Mutating a minibinder against an archaeal DUF1858 protein

The target was a DUF1858 domain-containing protein from Archaea.

Target sequence: MAEKINKGNKLNEVITKYPQTRDVFIKHGMPKYVSRLPSETLEFFCRMHRVNIEQLLDELNRAAGLAQDS

Starting binder: NEEEVQNFAIELAKETVKEVKKIIPIDTEEKERKLALEIYYIGRAIIDELLENGESLKEIKEQKEELKEEIKKKLAA

Folding the sequences together gives this model.
């Protein structure tokens, strides 16, 4: 099916394809009101916000309805 | 390339934070980090818009001081 969200994906691409992931990013520090969706990779986002990348990917893939290894 | 754009955006944000700290008392690492992130996002949006409008990164870098002022203006809004 669809490829899982991974650390090389960009915030704007993920949110555009899966609008329900927006709240996950806001939870982790993305500004709620932005004029442009951020174009950084998820890996860079996690580094900036001191977020665990594996945790973020799990939350994003669950929010997007994509299968995860548990 | 994205790495060069990202590095410039970080540099711009760091320099802008230094200038803002001269005006606004920032007394904790967490407040400074949140400020830096907000400044970074504002600056990155401006840079991305300029790139989309056809400006080169070199041309954008030449505008650094104007970009800092624009960021500060949006931050104060």
């Amino acid at each position: 099916m669809a490829e899982k969200i991974n650390k090389g994906n960009k915030l704007n691409e993920v949110i555009t394809k899966y609008p329900q992931t927006r709240d996950v990013f806001i939870k982790h520090g993305m500004p709620k009101y932005v004029s442009r969706l951020p174009s950084e990779t998820l890996e860079f986002f996690c580094r900036m916000h001191r977020v665990n990348i594996e945790q973020l990917l799990d939350e994003l893939n669950r929010a997007a309805g994509l299968a995860q290894d548990s | 390339n994205e790495e060069e754009v990202q590095n410039f955006a970080i540099e711009l944000a760091k320099e802008t934070v230094k200038e803002v700290k001269k005006i606004i008392p920032i007394d904790t690492e967490e407040k400074e980090r949140k400020l830096a992130l907000e400044i970074y996002y504002i600056g990155r949006a401006i840079i991305d818009e300029l790139l989309e409008n056809g400006e080169s990164l070199k041309e954008i870098k030449e505008q650094k001081e104007e970009l800092k002022e624009e960021i500060k203006k949006k931050l104060a809004a």

Every structure described here, and every gain, loss or lack of change in binding, was computed rather than measured.

1. For Leu37Asp+Arg44Met+Glu52Gln, the predicted effect on binding was strongly unfavorable. In the starting binder's second helix, Leu37 had rested against target Met48 and His49, while Arg44 and Glu52 had formed salt bridges with target Glu40 and Arg36, respectively. The variant could not be placed reliably, perhaps because it put a charge beside methionine while removing those that paired with the target.

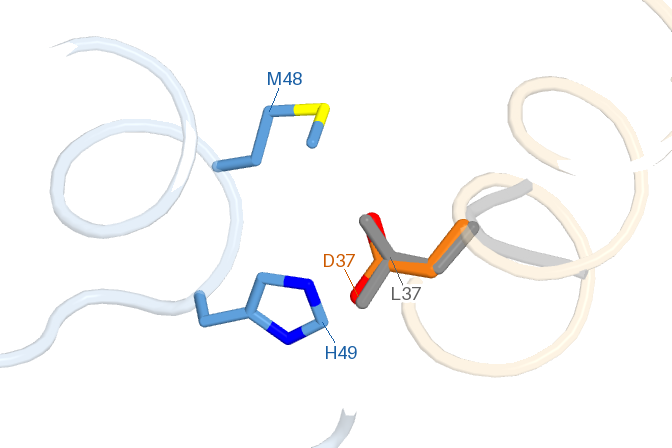
Leu37Asp is overlaid on the earlier pose, with the old side chain gray, the new one orange, and target Met48 and His49 blue. The close-ups each come from a single predicted structure, whose polar contacts are dashed; a bond that most other predictions lack is treated as absent in the text.

2. The Ile24Val variant's predicted affinity stayed about level with the starting design, which remained the current lead. Neither side chain at this binder loop position made lasting contact with the target.

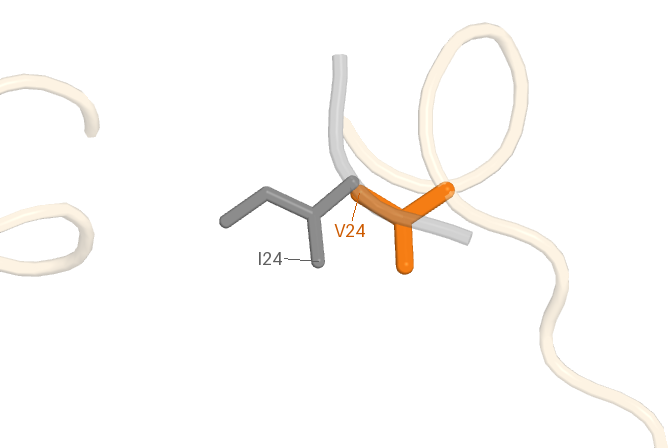
Ile24Val is shown with no target residue near enough to draw.

3. Leu37Phe+Tyr40Ile+Arg44Leu was expected to weaken the complex greatly. Binder Tyr40 had hydrogen-bonded to target Glu40 and lain against target Phe44 and Met48, while binder Arg44 had engaged target Ser39 and Glu40. Isoleucine and leucine cannot supply those polar bonds, which may explain why no dependable binding mode emerged.

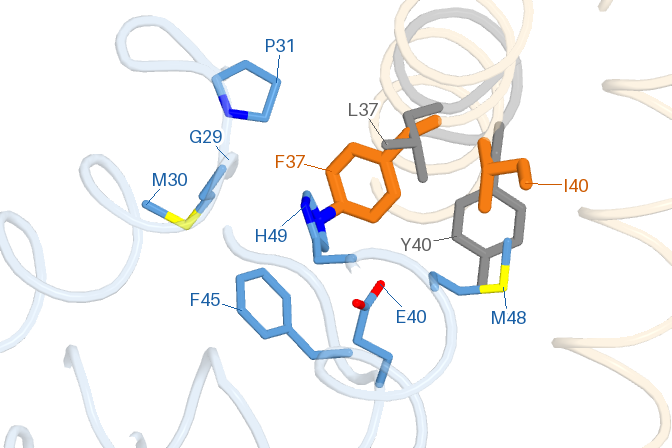
Leu37Phe+Tyr40Ile is shown with target residues including Glu40, Met48 and His49.

4. Under Asn1Ser+Gln6Pro+Leu37Phe, modelled binding was better, and this variant became the current lead. Binder Pro6 kept the contact with target Phe44, Phe37 offered a broader surface to target Met48 and His49, and Ser1 had no steady partner. Binder Glu3 gained packing with target Phe44 and a salt bridge to target Arg47, although contacts with target Arg50 and a hydrogen bond to target Glu40 were lost. No single mutation could be credited.

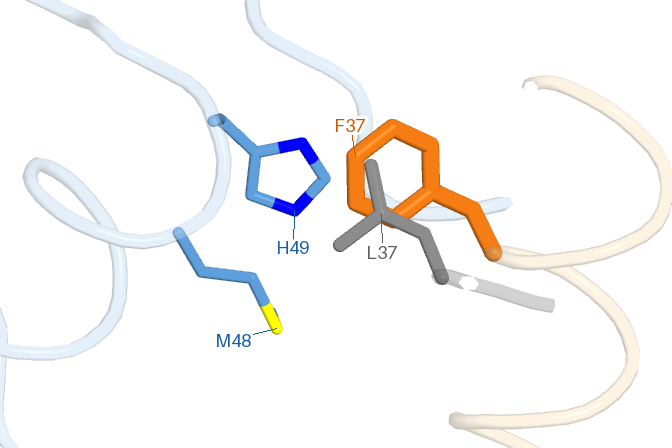
Leu37Phe is shown beside target Met48 and His49.

5. For Tyr41Gly, the computed verdict was strongly unfavorable. Binder Tyr41 had nestled among target Met30, Pro31, Pro38, Met48 and His49, hydrogen-bonding to the histidine. Glycine offers no side chain to fill that space, a likely reason the variant found no convincing fit.

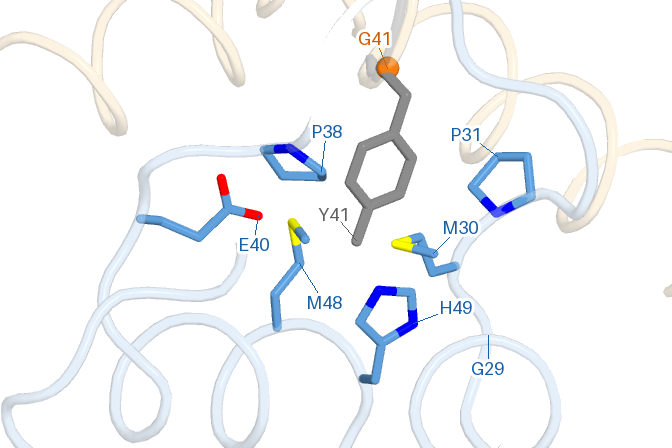
Tyr41Gly is overlaid on the earlier pose near target Met30, Pro31, Pro38 and His49.

6. The Glu3Ala+Tyr40Arg+Arg44Val variant's predicted affinity sank far below the current lead's, and its placement was uncertain. It removed the binder's salt-bridge partners for target Arg47 and Glu40, along with the ring against target Met48. The new arginine apparently could not compensate.

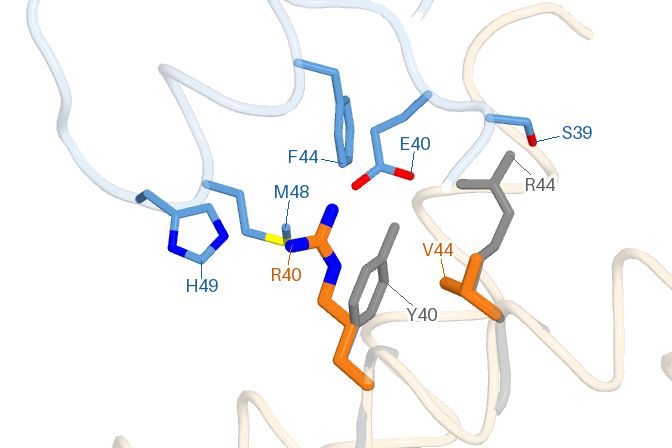
Tyr40Arg+Arg44Val is overlaid on the earlier pose near target Ser39, Glu40 and Met48.

7. Tyr40Asn+Arg44Asn+Glu52Asp was expected to weaken the complex severely, and no reliable arrangement emerged. The original side chains had reached target Met48, Glu40, Ser39 and Arg36. Every replacement was polar but shorter, so lost reach, together with the lost positive charge, plausibly mattered.

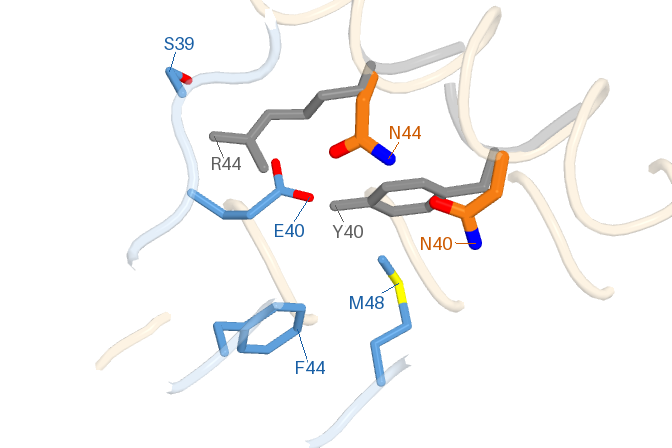
Tyr40Asn+Arg44Asn is overlaid on the earlier pose near target Ser39, Glu40 and Met48.

8. Under Phe37Leu+Tyr41Ile+Ala45Val, predicted binding was much worse, with no trustworthy geometry. The binder gave up aromatic rings against target Met48 and His49, and its small Ala45, beside target Arg36, became bulkier. Isoleucine and valine branch close to the backbone and may have fitted this helix face poorly.

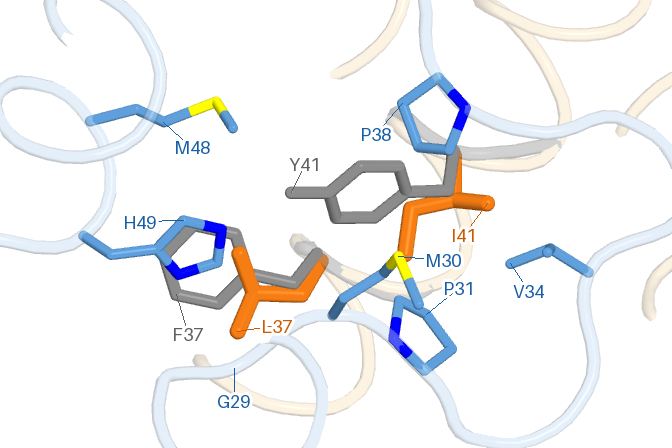
Phe37Leu+Tyr41Ile is overlaid on the earlier pose near target Pro31, Met48 and His49.

9. For Tyr40Ile+Tyr41Trp+Glu52Tyr, the binding prediction was highly unfavorable, and the interface was left undefined. Tryptophan kept binder position 41 aromatic, but was larger and lacked tyrosine's hydroxyl for target His49. Losing the ring against target Glu40 and Met48, or the salt bridge to target Arg36, could equally have contributed.

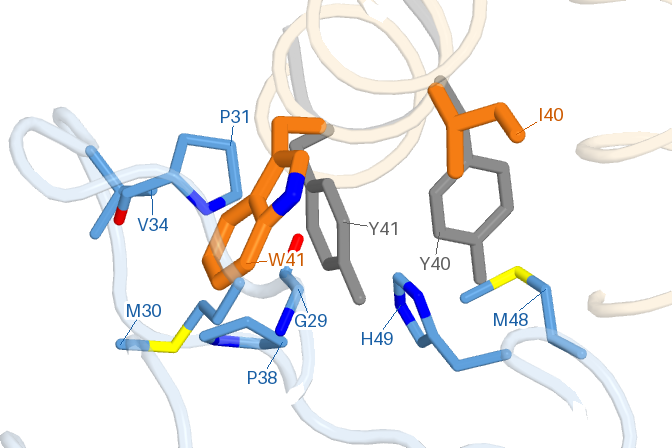
Tyr40Ile+Tyr41Trp is overlaid on the earlier pose near target Pro31, Pro38 and His49.

10. The Asn7Lys+Phe37Leu+Lys58Glu variant's computed affinity fell far below the current lead's. Binder Asn7 had only grazed target Phe44, and Lys58 had no steady partner. Leucine reduced the surface available to target Met48 and His49, yet had served in the starting design, so the contacts did not explain why this variant lacked a credible fit.

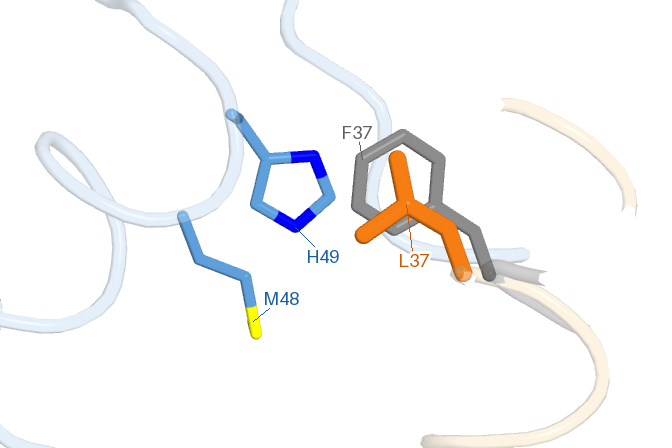
Phe37Leu is shown with target Met48 and His49.

11. Tyr41Asp was expected to weaken the complex sharply, leaving the binder's position unresolved. A short, charged side chain probably suited the target's methionine- and proline-lined site poorly. Together with Tyr41Gly, this single mutation pointed to the tyrosine as an anchor.

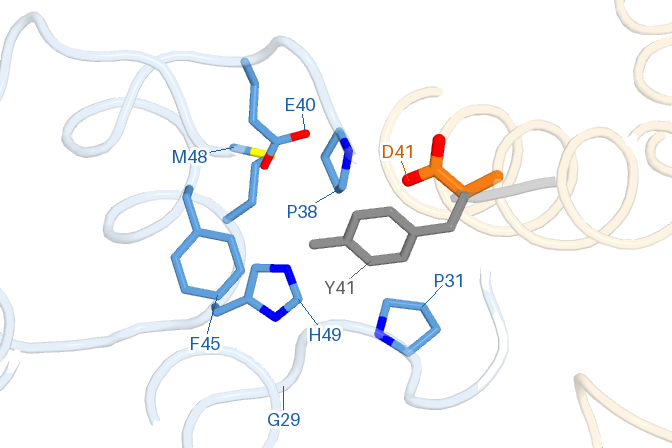
Tyr41Asp is shown with target residues including Pro31, Pro38, Glu40 and His49.

12. Under Ile10Glu+Arg33Gln+Asp48Trp, modelled binding was far worse, with no dependable orientation. Binder Ile10 had touched target Phe44 and Met48, an unpromising place for a charge. Binder Asp48 had met target Arg36 and hydrogen-bonded to target Ser39, where tryptophan may have been too bulky. Any relief of repulsion between binder Arg33 and target Arg50 was apparently outweighed.

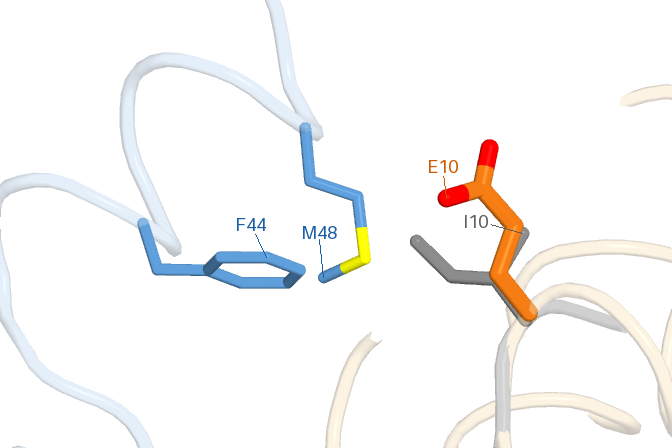
Ile10Glu is overlaid on the earlier pose near target Phe44 and Met48.

13. For Pro6Leu+Ile23Asn+Phe37Leu, the predicted verdict was unfavorable. The leucines preserved contact with target Phe44, Met48 and His49, and binder position 23 stayed off the interface. Contacts with target Arg50 and the hydrogen bond to target Glu40 returned, but binder Glu3 let go of target Phe44 and Arg47, seemingly a poor exchange.

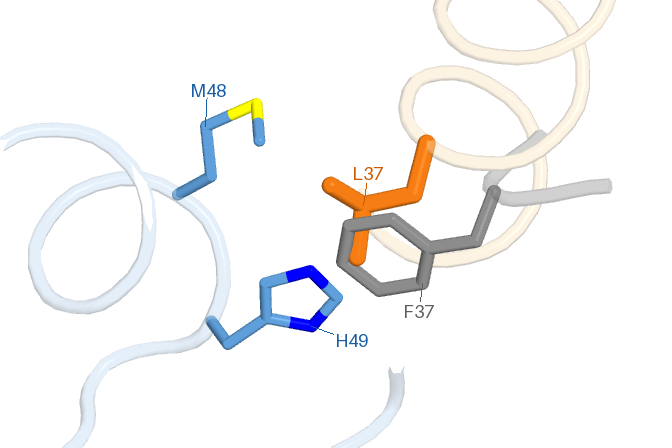
Phe37Leu is shown next to target Met48 and His49.

14. The Pro6Gln+Phe37Leu+Lys68Phe variant's predicted affinity dropped below the current lead's. Binder positions 6 and 37 reverted while keeping their partners, and position 68 had none. Binder Arg33 gained contacts, but Glu3 again disengaged and Tyr41 lost target Met48. This suggested that Pro6, Phe37 or both helped seat other binder residues.

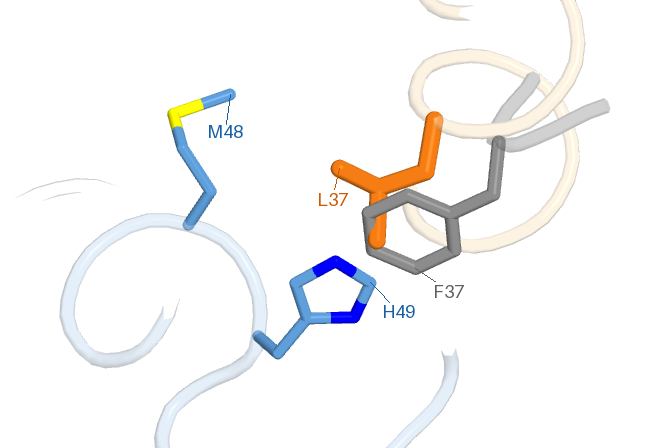
Phe37Leu is drawn alongside target Met48 and His49.

15. Ala9Gly+Ile10Val+Lys31Glu was expected to strengthen the complex, and all three mutations passed into the current lead. The smaller Val10 kept target Phe44 but no longer reached target Met48, while binder positions 9 and 31 had no steady partners. Binder Pro6 gained contact with target Glu40, and binder Tyr41 lost target Met48. These shifts did not clearly explain the gain.

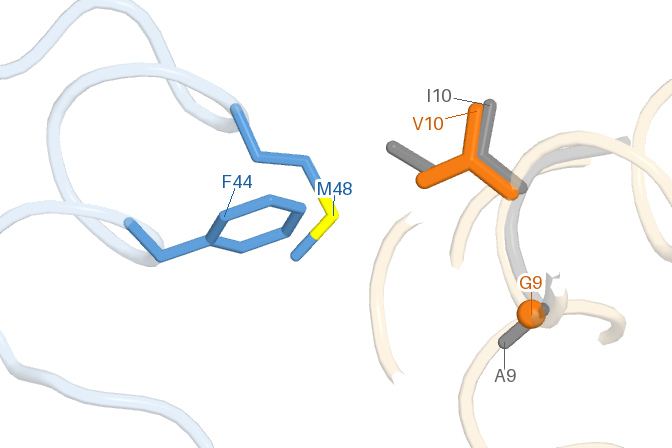
Ala9Gly+Ile10Val is shown with target Phe44 and Met48.

16. Under Glu55Leu, predicted binding was essentially unaffected, and the mutation was not kept. This binder loop position engaged the target in neither form. A hydrogen bond from binder Arg33 to the backbone of target His49 disappeared without evident cost.

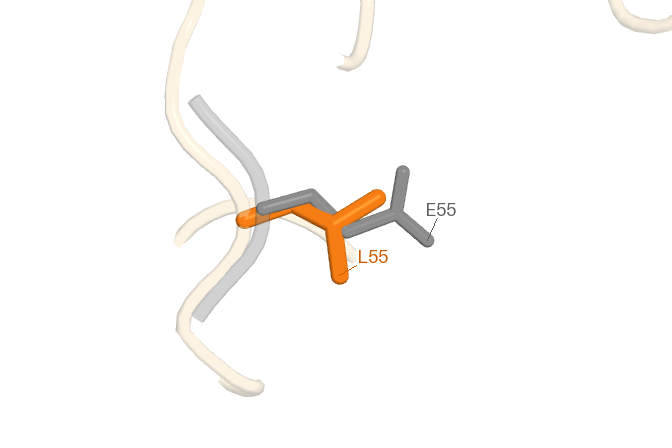
Glu55Leu is shown with no target residue within drawing range.

17. For Ala77Gln, the computed verdict was favorable, and the variant became the current lead. The binder's last residue made no stable target contact before or after, so any effect was presumably indirect. Binder Tyr41 added packing with target Val34 and Met48, while binder Arg44 traded its hydrogen bond to target Ser39 for contact with target Pro38.

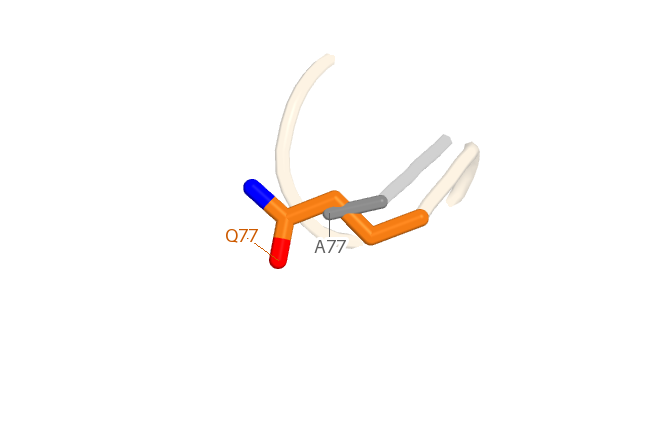
Ala77Gln is shown with no target residue close enough to include.

18. The Glu3Gln variant's predicted affinity sank far below the current lead's. Binder Glu3 had lain against target Phe44 and formed a salt bridge with target Arg47, whereas glutamine only brushed that arginine. Because the side chains are similar in size, the negative charge was probably what mattered.

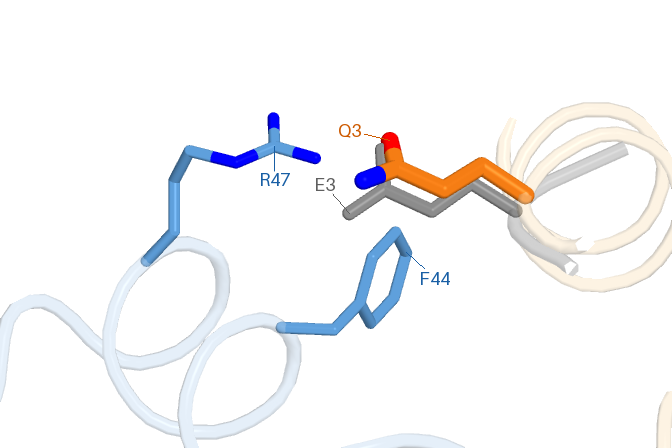
Glu3Gln is shown with target Phe44 and Arg47.

The best design was variant 17, which carried Asn1Ser+Gln6Pro+Ala9Gly+Ile10Val+Lys31Glu+Leu37Phe+Ala77Gln. It was predicted to bind far better than the starting design, with a confidently modelled interface.

Final binder: SEEEVPNFGVELAKETVKEVKKIIPIDTEEEERKLAFEIYYIGRAIIDELLENGESLKEIKEQKEELKEEIKKKLAQ

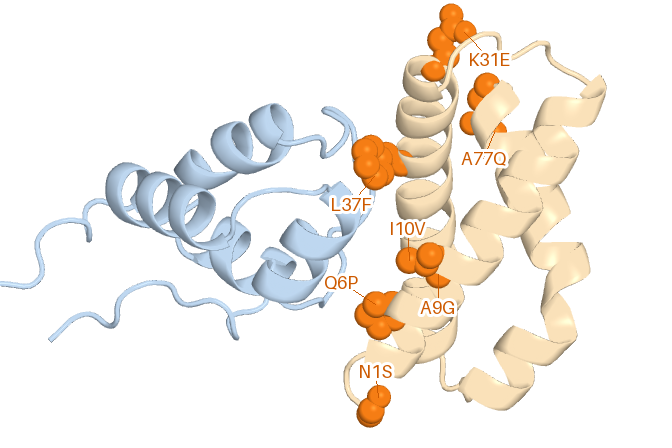
The whole final complex is shown with the target pale blue, the binder pale orange, and side chains that differ from the start as orange spheres.

Against this target, the predictions favored an aromatic center on the binder's second helix. Tyr41 filled the target's methionine- and proline-lined site and hydrogen-bonded to target His49, while binder Phe37 and Tyr40 covered target Met48. On the first helix, compact Pro6 and Val10 met target Phe44, although both arrived alongside other mutations.

Around that center, the predictions favored complementary charges: binder Glu3 for target Arg47, binder Arg44 for target Glu40, and binder Glu52 for target Arg36. The evidence was clearest for binder Tyr41 and Glu3, which were mutated alone, and the predictions argued most directly against removing that ring or neutralizing that charge. Combined mutations also cautioned against acidic side chains at binder positions 10 and 37, shorter ones at 40 and 44, and extra bulk at 45 and 48.